Designing a nanobody against YfcL

A helix glycine, flanked by aromatic and aliphatic residues, is the most distinctive feature of this site on YfcL, a protein from Alteromonadaceae. With no side chain, it leaves room for a binder to come close to the backbone. Every structure and binding effect described here is computed, and none is measured.

Target: MMMNFEQYCAAIEAAFDATVEQGSDDELFMAGYLHGHFSLVVARCELDASLTITALQSAMQESLQQAFEKGELDGDDQQQVQRFWLGLQPA

Starting nanobody: QVQLVESGGGSVQAGGSLRLSCAASGSTSGIKLMGWFRQAPGKEREGVAALFRYGGFTYYANSVKGRFTVSLDNAKNTVYLQMNSLKPEDTALYYCAATERYVRRLLGWENYDYWGQGTQVTVSA

A model of the two together, with the target as the first chain:
């Protein structure tokens, strides 16, 4: 069954909550960082009325890439964050 | 360049509530994380709660989960700690802290660069 935008975002929020409950220090670092981007991206999608999973995923990658180009995280952290983001999303 | 000022401490009976405030001023635009720490007499300083400034992701020490809530009011540049169901073991000097870095140990006091002077919380049995 295909999830709609709202269901997909809710599943991602549930994965963030699970990380708070059970996560390692590395996972909490990545979750906290990603949640900031996710919250902004969801707000953008709502403002633009672009309420699709594809729009969410594209905007998320753009948001992370811009932050990486500013040097907020080193290369190892960038890779860990990217990988963690993939794992937070429903299969 | 960042000044943190706590307020809201006091004395309460066990089971009571208090709300601590931490007003941030100065060059605050670079702050990534804010947190609450506490130190009881004869004990080491310990992390209570942390908040990511952007997105509002929060994390709590196990001893306070379900009882304490950290929140941010961006308009007032103020972080709050709502403390409910207080216990005598919550008695401590409570500090607000901030850092401009994303860090692994969210409740590790060593990772925080800016500190307030603390506000006393006393919980009697």

Numbering runs sequentially along each chain, without an antibody scheme. That glycine is target G32. At the start, the binder's CDR2 covers it with F52 and F57, while CDR3 puts Y102 on target F29 and Y33 and pairs R104 with target D26 and D77. All swaps are in the binder, and each candidate is built on and compared with the incumbent, the best design so far.

1. F52→S changes a CDR2 ring that rests on target G32. The swap is expected to reduce affinity sharply. No reliable binding pose emerges, probably because serine is too small and polar to cover the surface the glycine leaves open.

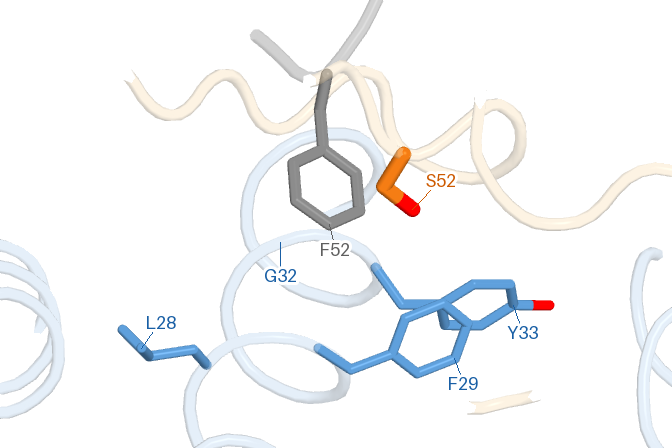
F52→S beside target L28, F29, G32 and Y33, with the old side chain gray, the new one orange and target residues blue. Each close-up shows one of several predicted models, with close polar atoms joined by dashes; some don't hold up in repeat predictions, and the text doesn't count them.

2. L106→Y changes a CDR3 leucine that only grazes target L28. The modelled interaction gets much weaker. The complex is too uncertain to give contacts, so whether the larger ring crowds this interface remains a guess.

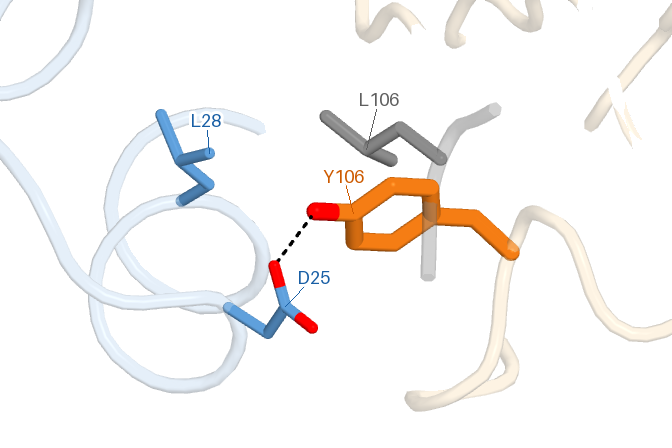
L106→Y with target D25 and L28.

3. Y54→I replaces a CDR2 tyrosine that just brushes target G36. This is predicted to be advantageous, and the candidate becomes the incumbent. I54 packs against target G36 and L40, so a compact, branched hydrocarbon seems to fit this nonpolar patch better than a long ring. Elsewhere, binder F52, Y102 and L106 pick up target Y33, E72 and F29, respectively.

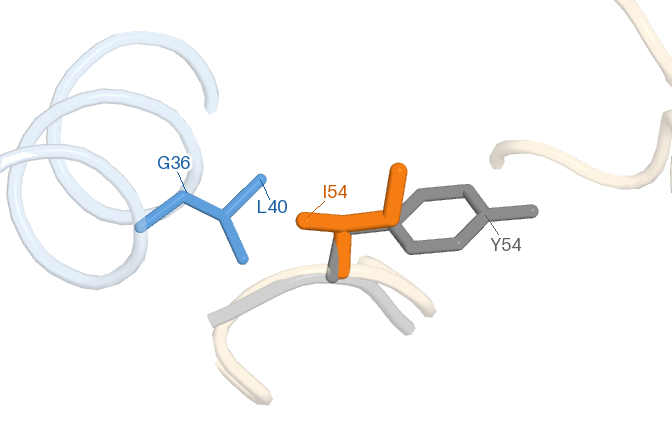
Y54→I with target G36 and L40.

4. L106→Y is tried with I54 in place, where the leucine lies against target F29. A large loss of affinity is expected. The tyrosine sits on target L28 instead. Binder F52 loses target F29, F57 loses target L28, and Y59 loses a hydrogen bond to target D25, suggesting that the ring unsettles its neighbors in this setting.

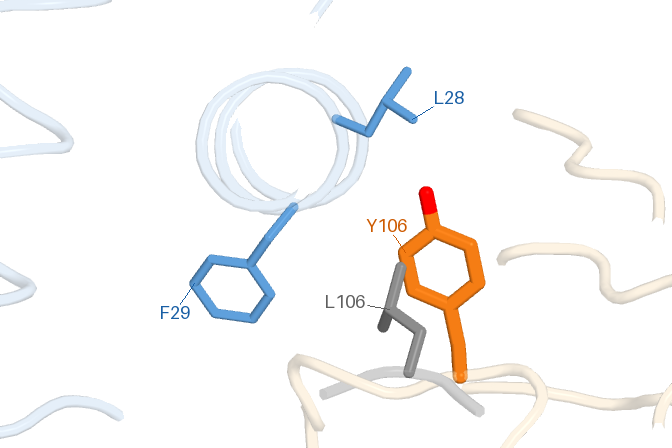
L106→Y with target L28 and F29.

5. F52→Y, V103→P and L106→Y come together. F52 covers target F29, G32 and Y33, while in CDR3, V103 skims target F29 and L106 packs against it. The set is predicted to be very damaging. Y52 keeps only target G32, P103 stays peripheral, and Y106 moves to target L28. Binder Y102 loses target F29, and Y59 its bond to target D25. Thinner coverage of F29 may contribute, but no single swap can be blamed.

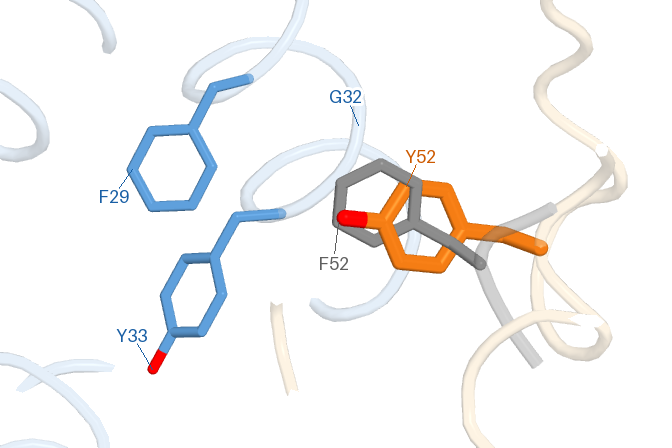
F52→Y with target F29, G32 and Y33.

6. T58→A is paired with V103→P. T58, in CDR2, has no lasting target contact, and V103 lightly touches target F29. The modelled interaction gets weaker. The new residues engage the target no more than the old ones, although binder F52 loses target F29. Any effect is probably indirect, perhaps through loop shape.

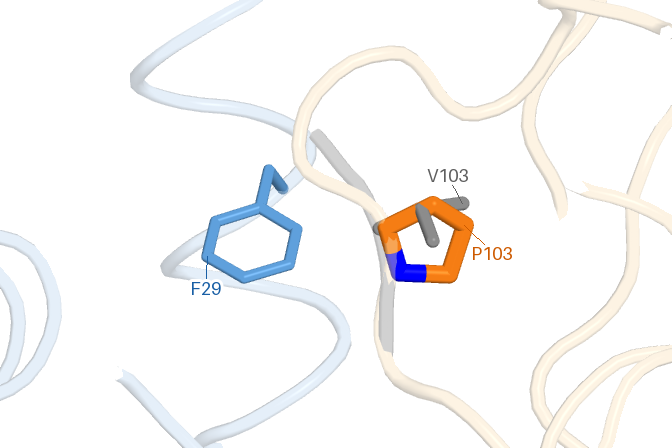
V103→P with target F29.

7. V103→P alone replaces the valine at the edge of target F29. It is predicted to be tolerated, with essentially no change, so the incumbent stays. Proline makes the same glancing contact, and binder F52 again loses target F29. That loss therefore seems cheap, and the previous setback points to T58→A or to the pairing.

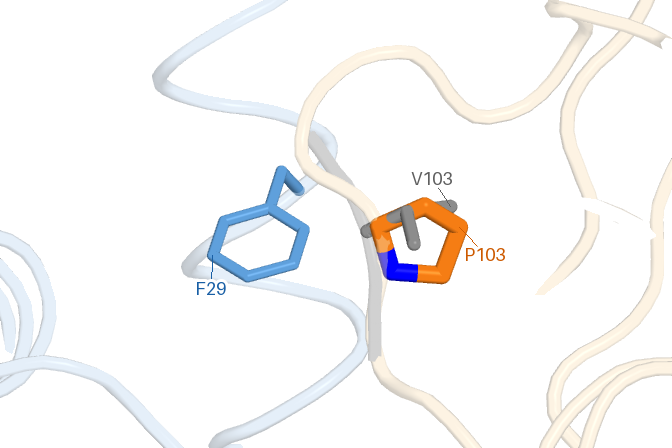
V103→P with target F29.

8. T58→A, L106→Y and N111→D are combined. Of the old residues, only L106 has a steady contact, with target F29. Affinity is expected to fall steeply. Y106 packs on F29 and hydrogen-bonds to its backbone, while A58 and D111, the latter in CDR3, stay clear of the target. Binder F57 loses target L28, but the contacts hardly explain so large a drop.

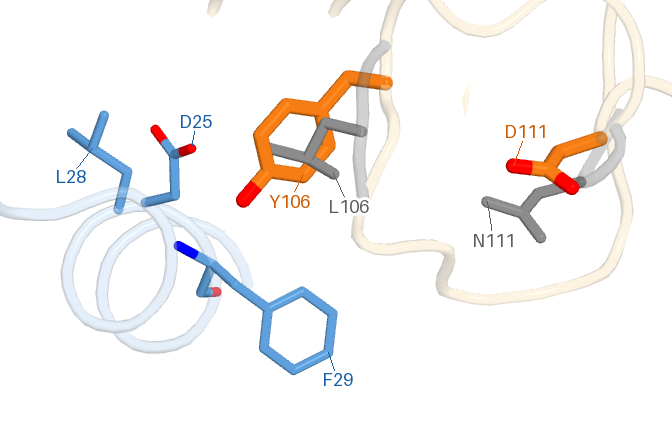
L106→Y and N111→D with target D25, L28 and F29.

9. L106→R puts a long, charged side chain where leucine meets target F29. The prediction is that this is severely damaging. Arginine keeps that contact and hydrogen-bonds to the backbone of target D25. Binder Y59 trades its bond with D25 for one to the backbone of target L28, and F57 loses L28. The new bonds may not repay the cost of confining a charge beside nonpolar residues.

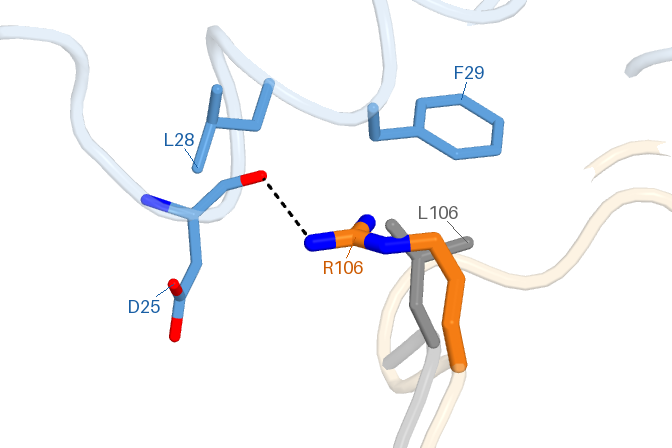
L106→R with target D25, L28 and F29.

10. F52→Y comes with R53→V. F52 lies across target F29, G32 and Y33, and its CDR2 neighbor R53 makes no persistent contact. The pair is expected to enhance affinity, and both swaps enter the incumbent. Y52 packs only on target G32, and V53 has no steady partner. Binder F57, Y59 and Y102 give up target L28, D25 and E72, respectively. The contacts do not explain the gain, and neither swap can be credited alone.

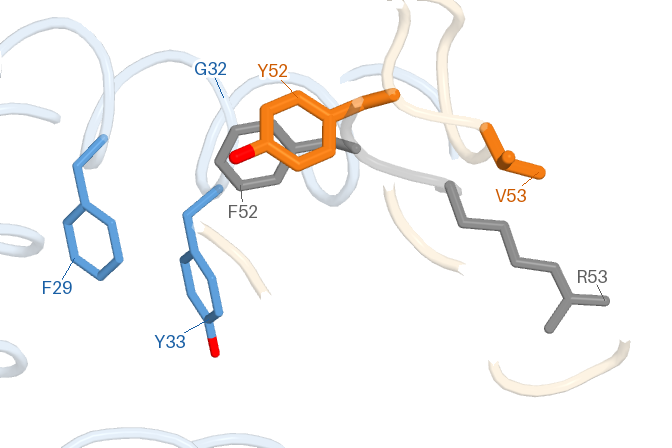
F52→Y and R53→V with target F29, G32 and Y33.

11. I54→V and V103→I shorten the residue on target G36 and L40 and lengthen the one grazing target F29. The modelled interaction weakens. Both keep the same partners. Valine may fill the patch by L40 less completely than isoleucine, though a cost from I103 cannot be excluded.

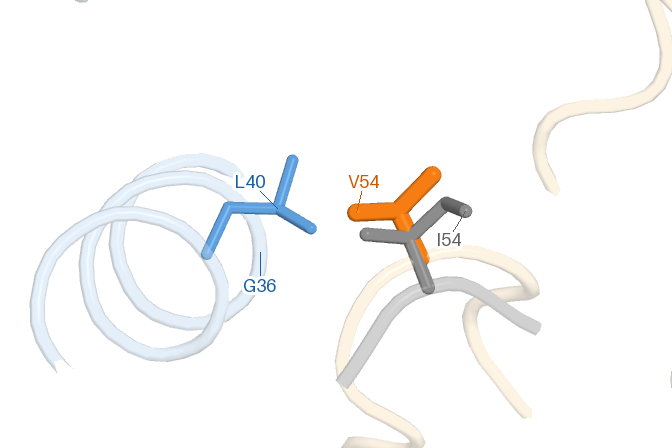
I54→V with target G36 and L40.

12. T58→A, L106→Y and N111→D are now made alongside Y52 and V53. Here T58 brushes target V20, L106 brushes target L28, and N111 has no stable contact. The modelled interaction gets stronger, and all three swaps are carried forward. Y106 packs on target L28 and hydrogen-bonds to the backbone of L28 and G32, while A58 and D111 contact no more than their predecessors. Binder F57 gains target F16, and framework K65 forms a salt bridge with target E21. Since the same trio fares badly in candidate 8, the changes at 52 and 53 plausibly let the tyrosine seat differently. Y52 is no guarantee, as candidate 5 also pairs it with Y106.

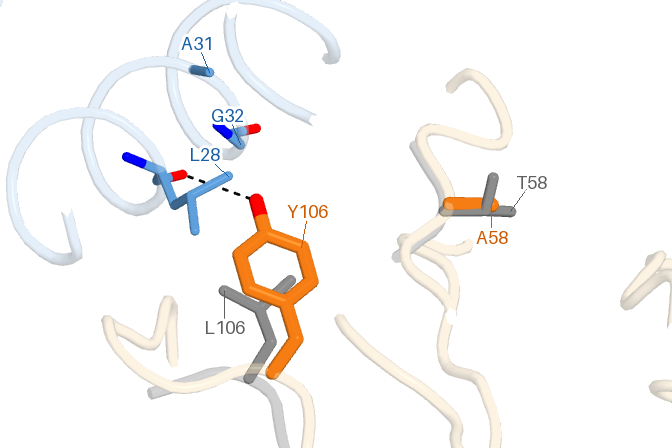
L106→Y and T58→A with target L28, A31 and G32.

13. Y102→K and R104→I alter two CDR3 residues. Y102 covers target F29, G32 and Y33, while R104 packs on target D25 and F29 and forms salt bridges with target D26 and D77. This is expected to reduce affinity greatly. No dependable pose remains, likely because lysine cannot supply a flat aromatic face and isoleucine cannot pair with acids.

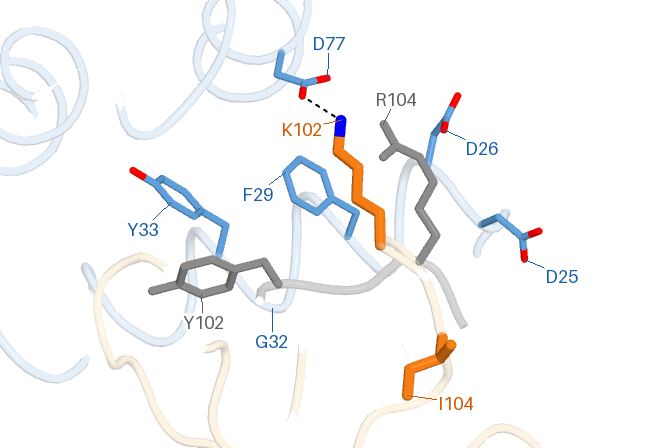
R104→I and Y102→K with target D25, D26, F29, G32, Y33 and D77.

14. Y52→L, F57→L and R104→K keep the broad chemical class of each residue. Y52 sits on target G32, F57 spans target F16, V20, A31, G32 and H35, and R104 bridges target D26 and D77. The combination is predicted to be highly damaging. The binder has no convincing placement. Leucines may cover the helix less well than rings, and lysine lacks arginine's broad hydrogen-bonding group.

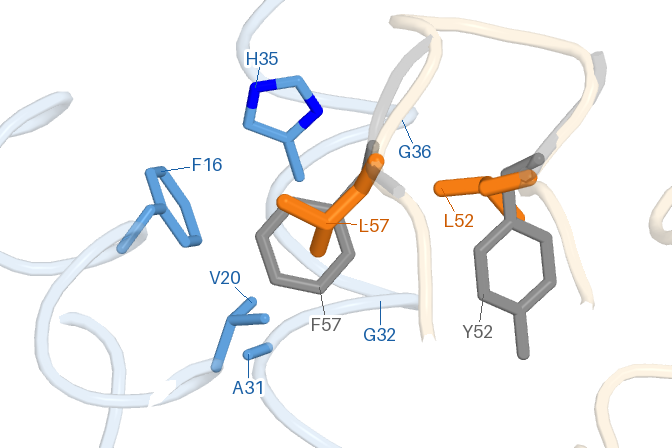
F57→L and Y52→L with target F16, V20, A31, G32, H35 and G36.

15. F57→W and R104→Y enlarge the ring lying between target F16 and H35 and replace the partner of target D26 and D77. The modelled interaction becomes far weaker, with no trustworthy pose. Tyrosine cannot form the salt bridges, and tryptophan may be too bulky, but their effects cannot be separated.

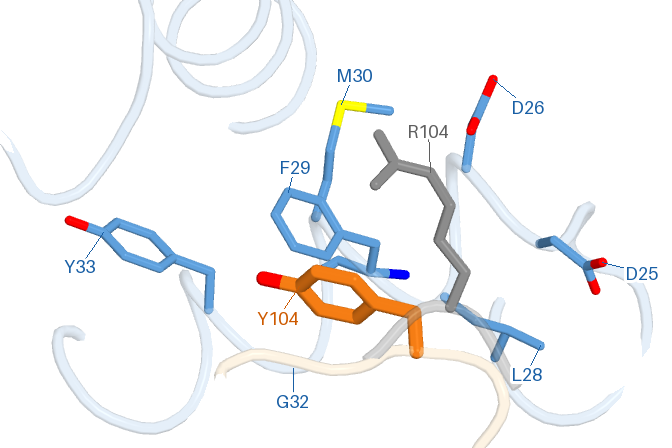
R104→Y, laid onto the earlier design's pose, with target D25, D26, L28, F29, M30, G32 and Y33.

16. Y52→E and R104→S change the ring over target G32 and the arginine between target D26 and D77. Much lower affinity is expected. The pose is unresolved. Removing a positive charge and adding a negative one probably suits this acidic target poorly, and glutamate is an unlikely cover for a glycine.

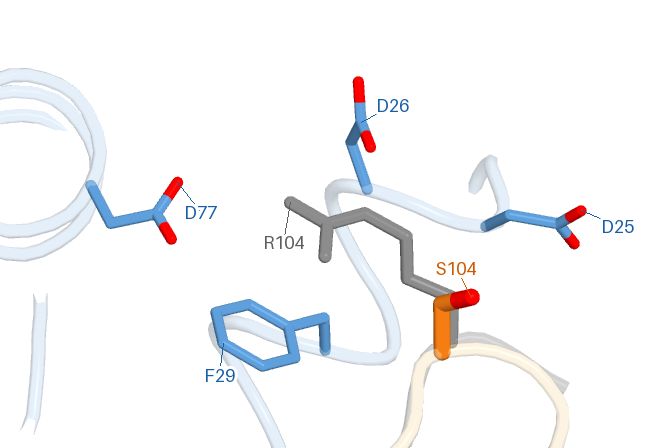
R104→S, laid onto the earlier design's pose, with target D25, D26, F29 and D77.

17. Y102→D and R104→K replace the ring on target F29, G32 and Y33 and the arginine paired with target D26 and D77. Heavy damage is predicted, and no credible pose is found. Lysine keeps the charge, but that may count for little when a short acid faces the target's aromatic patch.

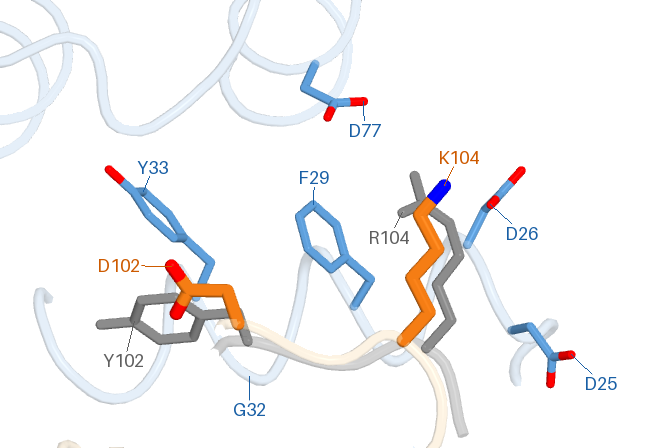
R104→K and Y102→D, laid onto the earlier design's pose, with target D25, D26, F29, G32, Y33 and D77.

18. I54→Y, G55→V and V103→W all add bulk. I54 packs on target G36 and L40, G55 in CDR2 skims target H35 and S39, and V103 skims target F29. The modelled interaction gets much weaker, leaving no well-defined complex. Restoring tyrosine undoes the favorable swap of candidate 3, and valine may crowd the helix or strain a turn that needs glycine.

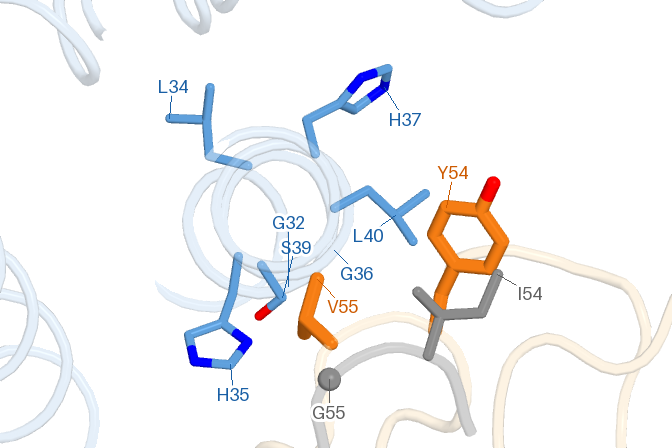
I54→Y and G55→V, laid onto the earlier design's pose, with target G32, L34, H35, G36, H37, S39 and L40.

The best design overall is candidate 12, carrying F52→Y, R53→V, Y54→I, T58→A, L106→Y and N111→D. Its interface is confidently modelled, and it is predicted to bind much more strongly than the starting nanobody.

Final nanobody: QVQLVESGGGSVQAGGSLRLSCAASGSTSGIKLMGWFRQAPGKEREGVAALYVIGGFAYYANSVKGRFTVSLDNAKNTVYLQMNSLKPEDTALYYCAATERYVRRYLGWEDYDYWGQGTQVTVSA

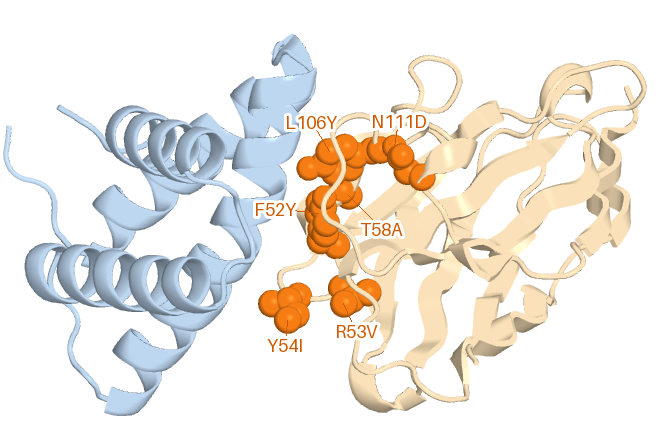
The whole final complex, with the target pale blue, the binder pale orange and side chains that differ from the start as orange spheres.

The predictions favor a binder that covers the surface around target G32 with aromatic rings: Y52 over the glycine, F57 across target F16, V20, A31 and H35, Y59 on target V20 and L28, and Y102 on target F29 and Y33. At target G36 and L40, they prefer isoleucine at binder position 54 to tyrosine, and possibly to valine. Positive side chains meet the acidic rim, with R104 pairing with target D26 and D77, R105 with target D25, and K65 with target E21. Y106 adds backbone hydrogen bonds, but is favored only in the company of Y52, V53, A58 and D111.

The predictions argue against small or charged replacements for the rings at binder positions 52 and 102, arginine at 106, and extra bulk at 54 and 55. They also favor keeping F57 and R104, although those residues, like Y102 and G55, are only ever changed together with others.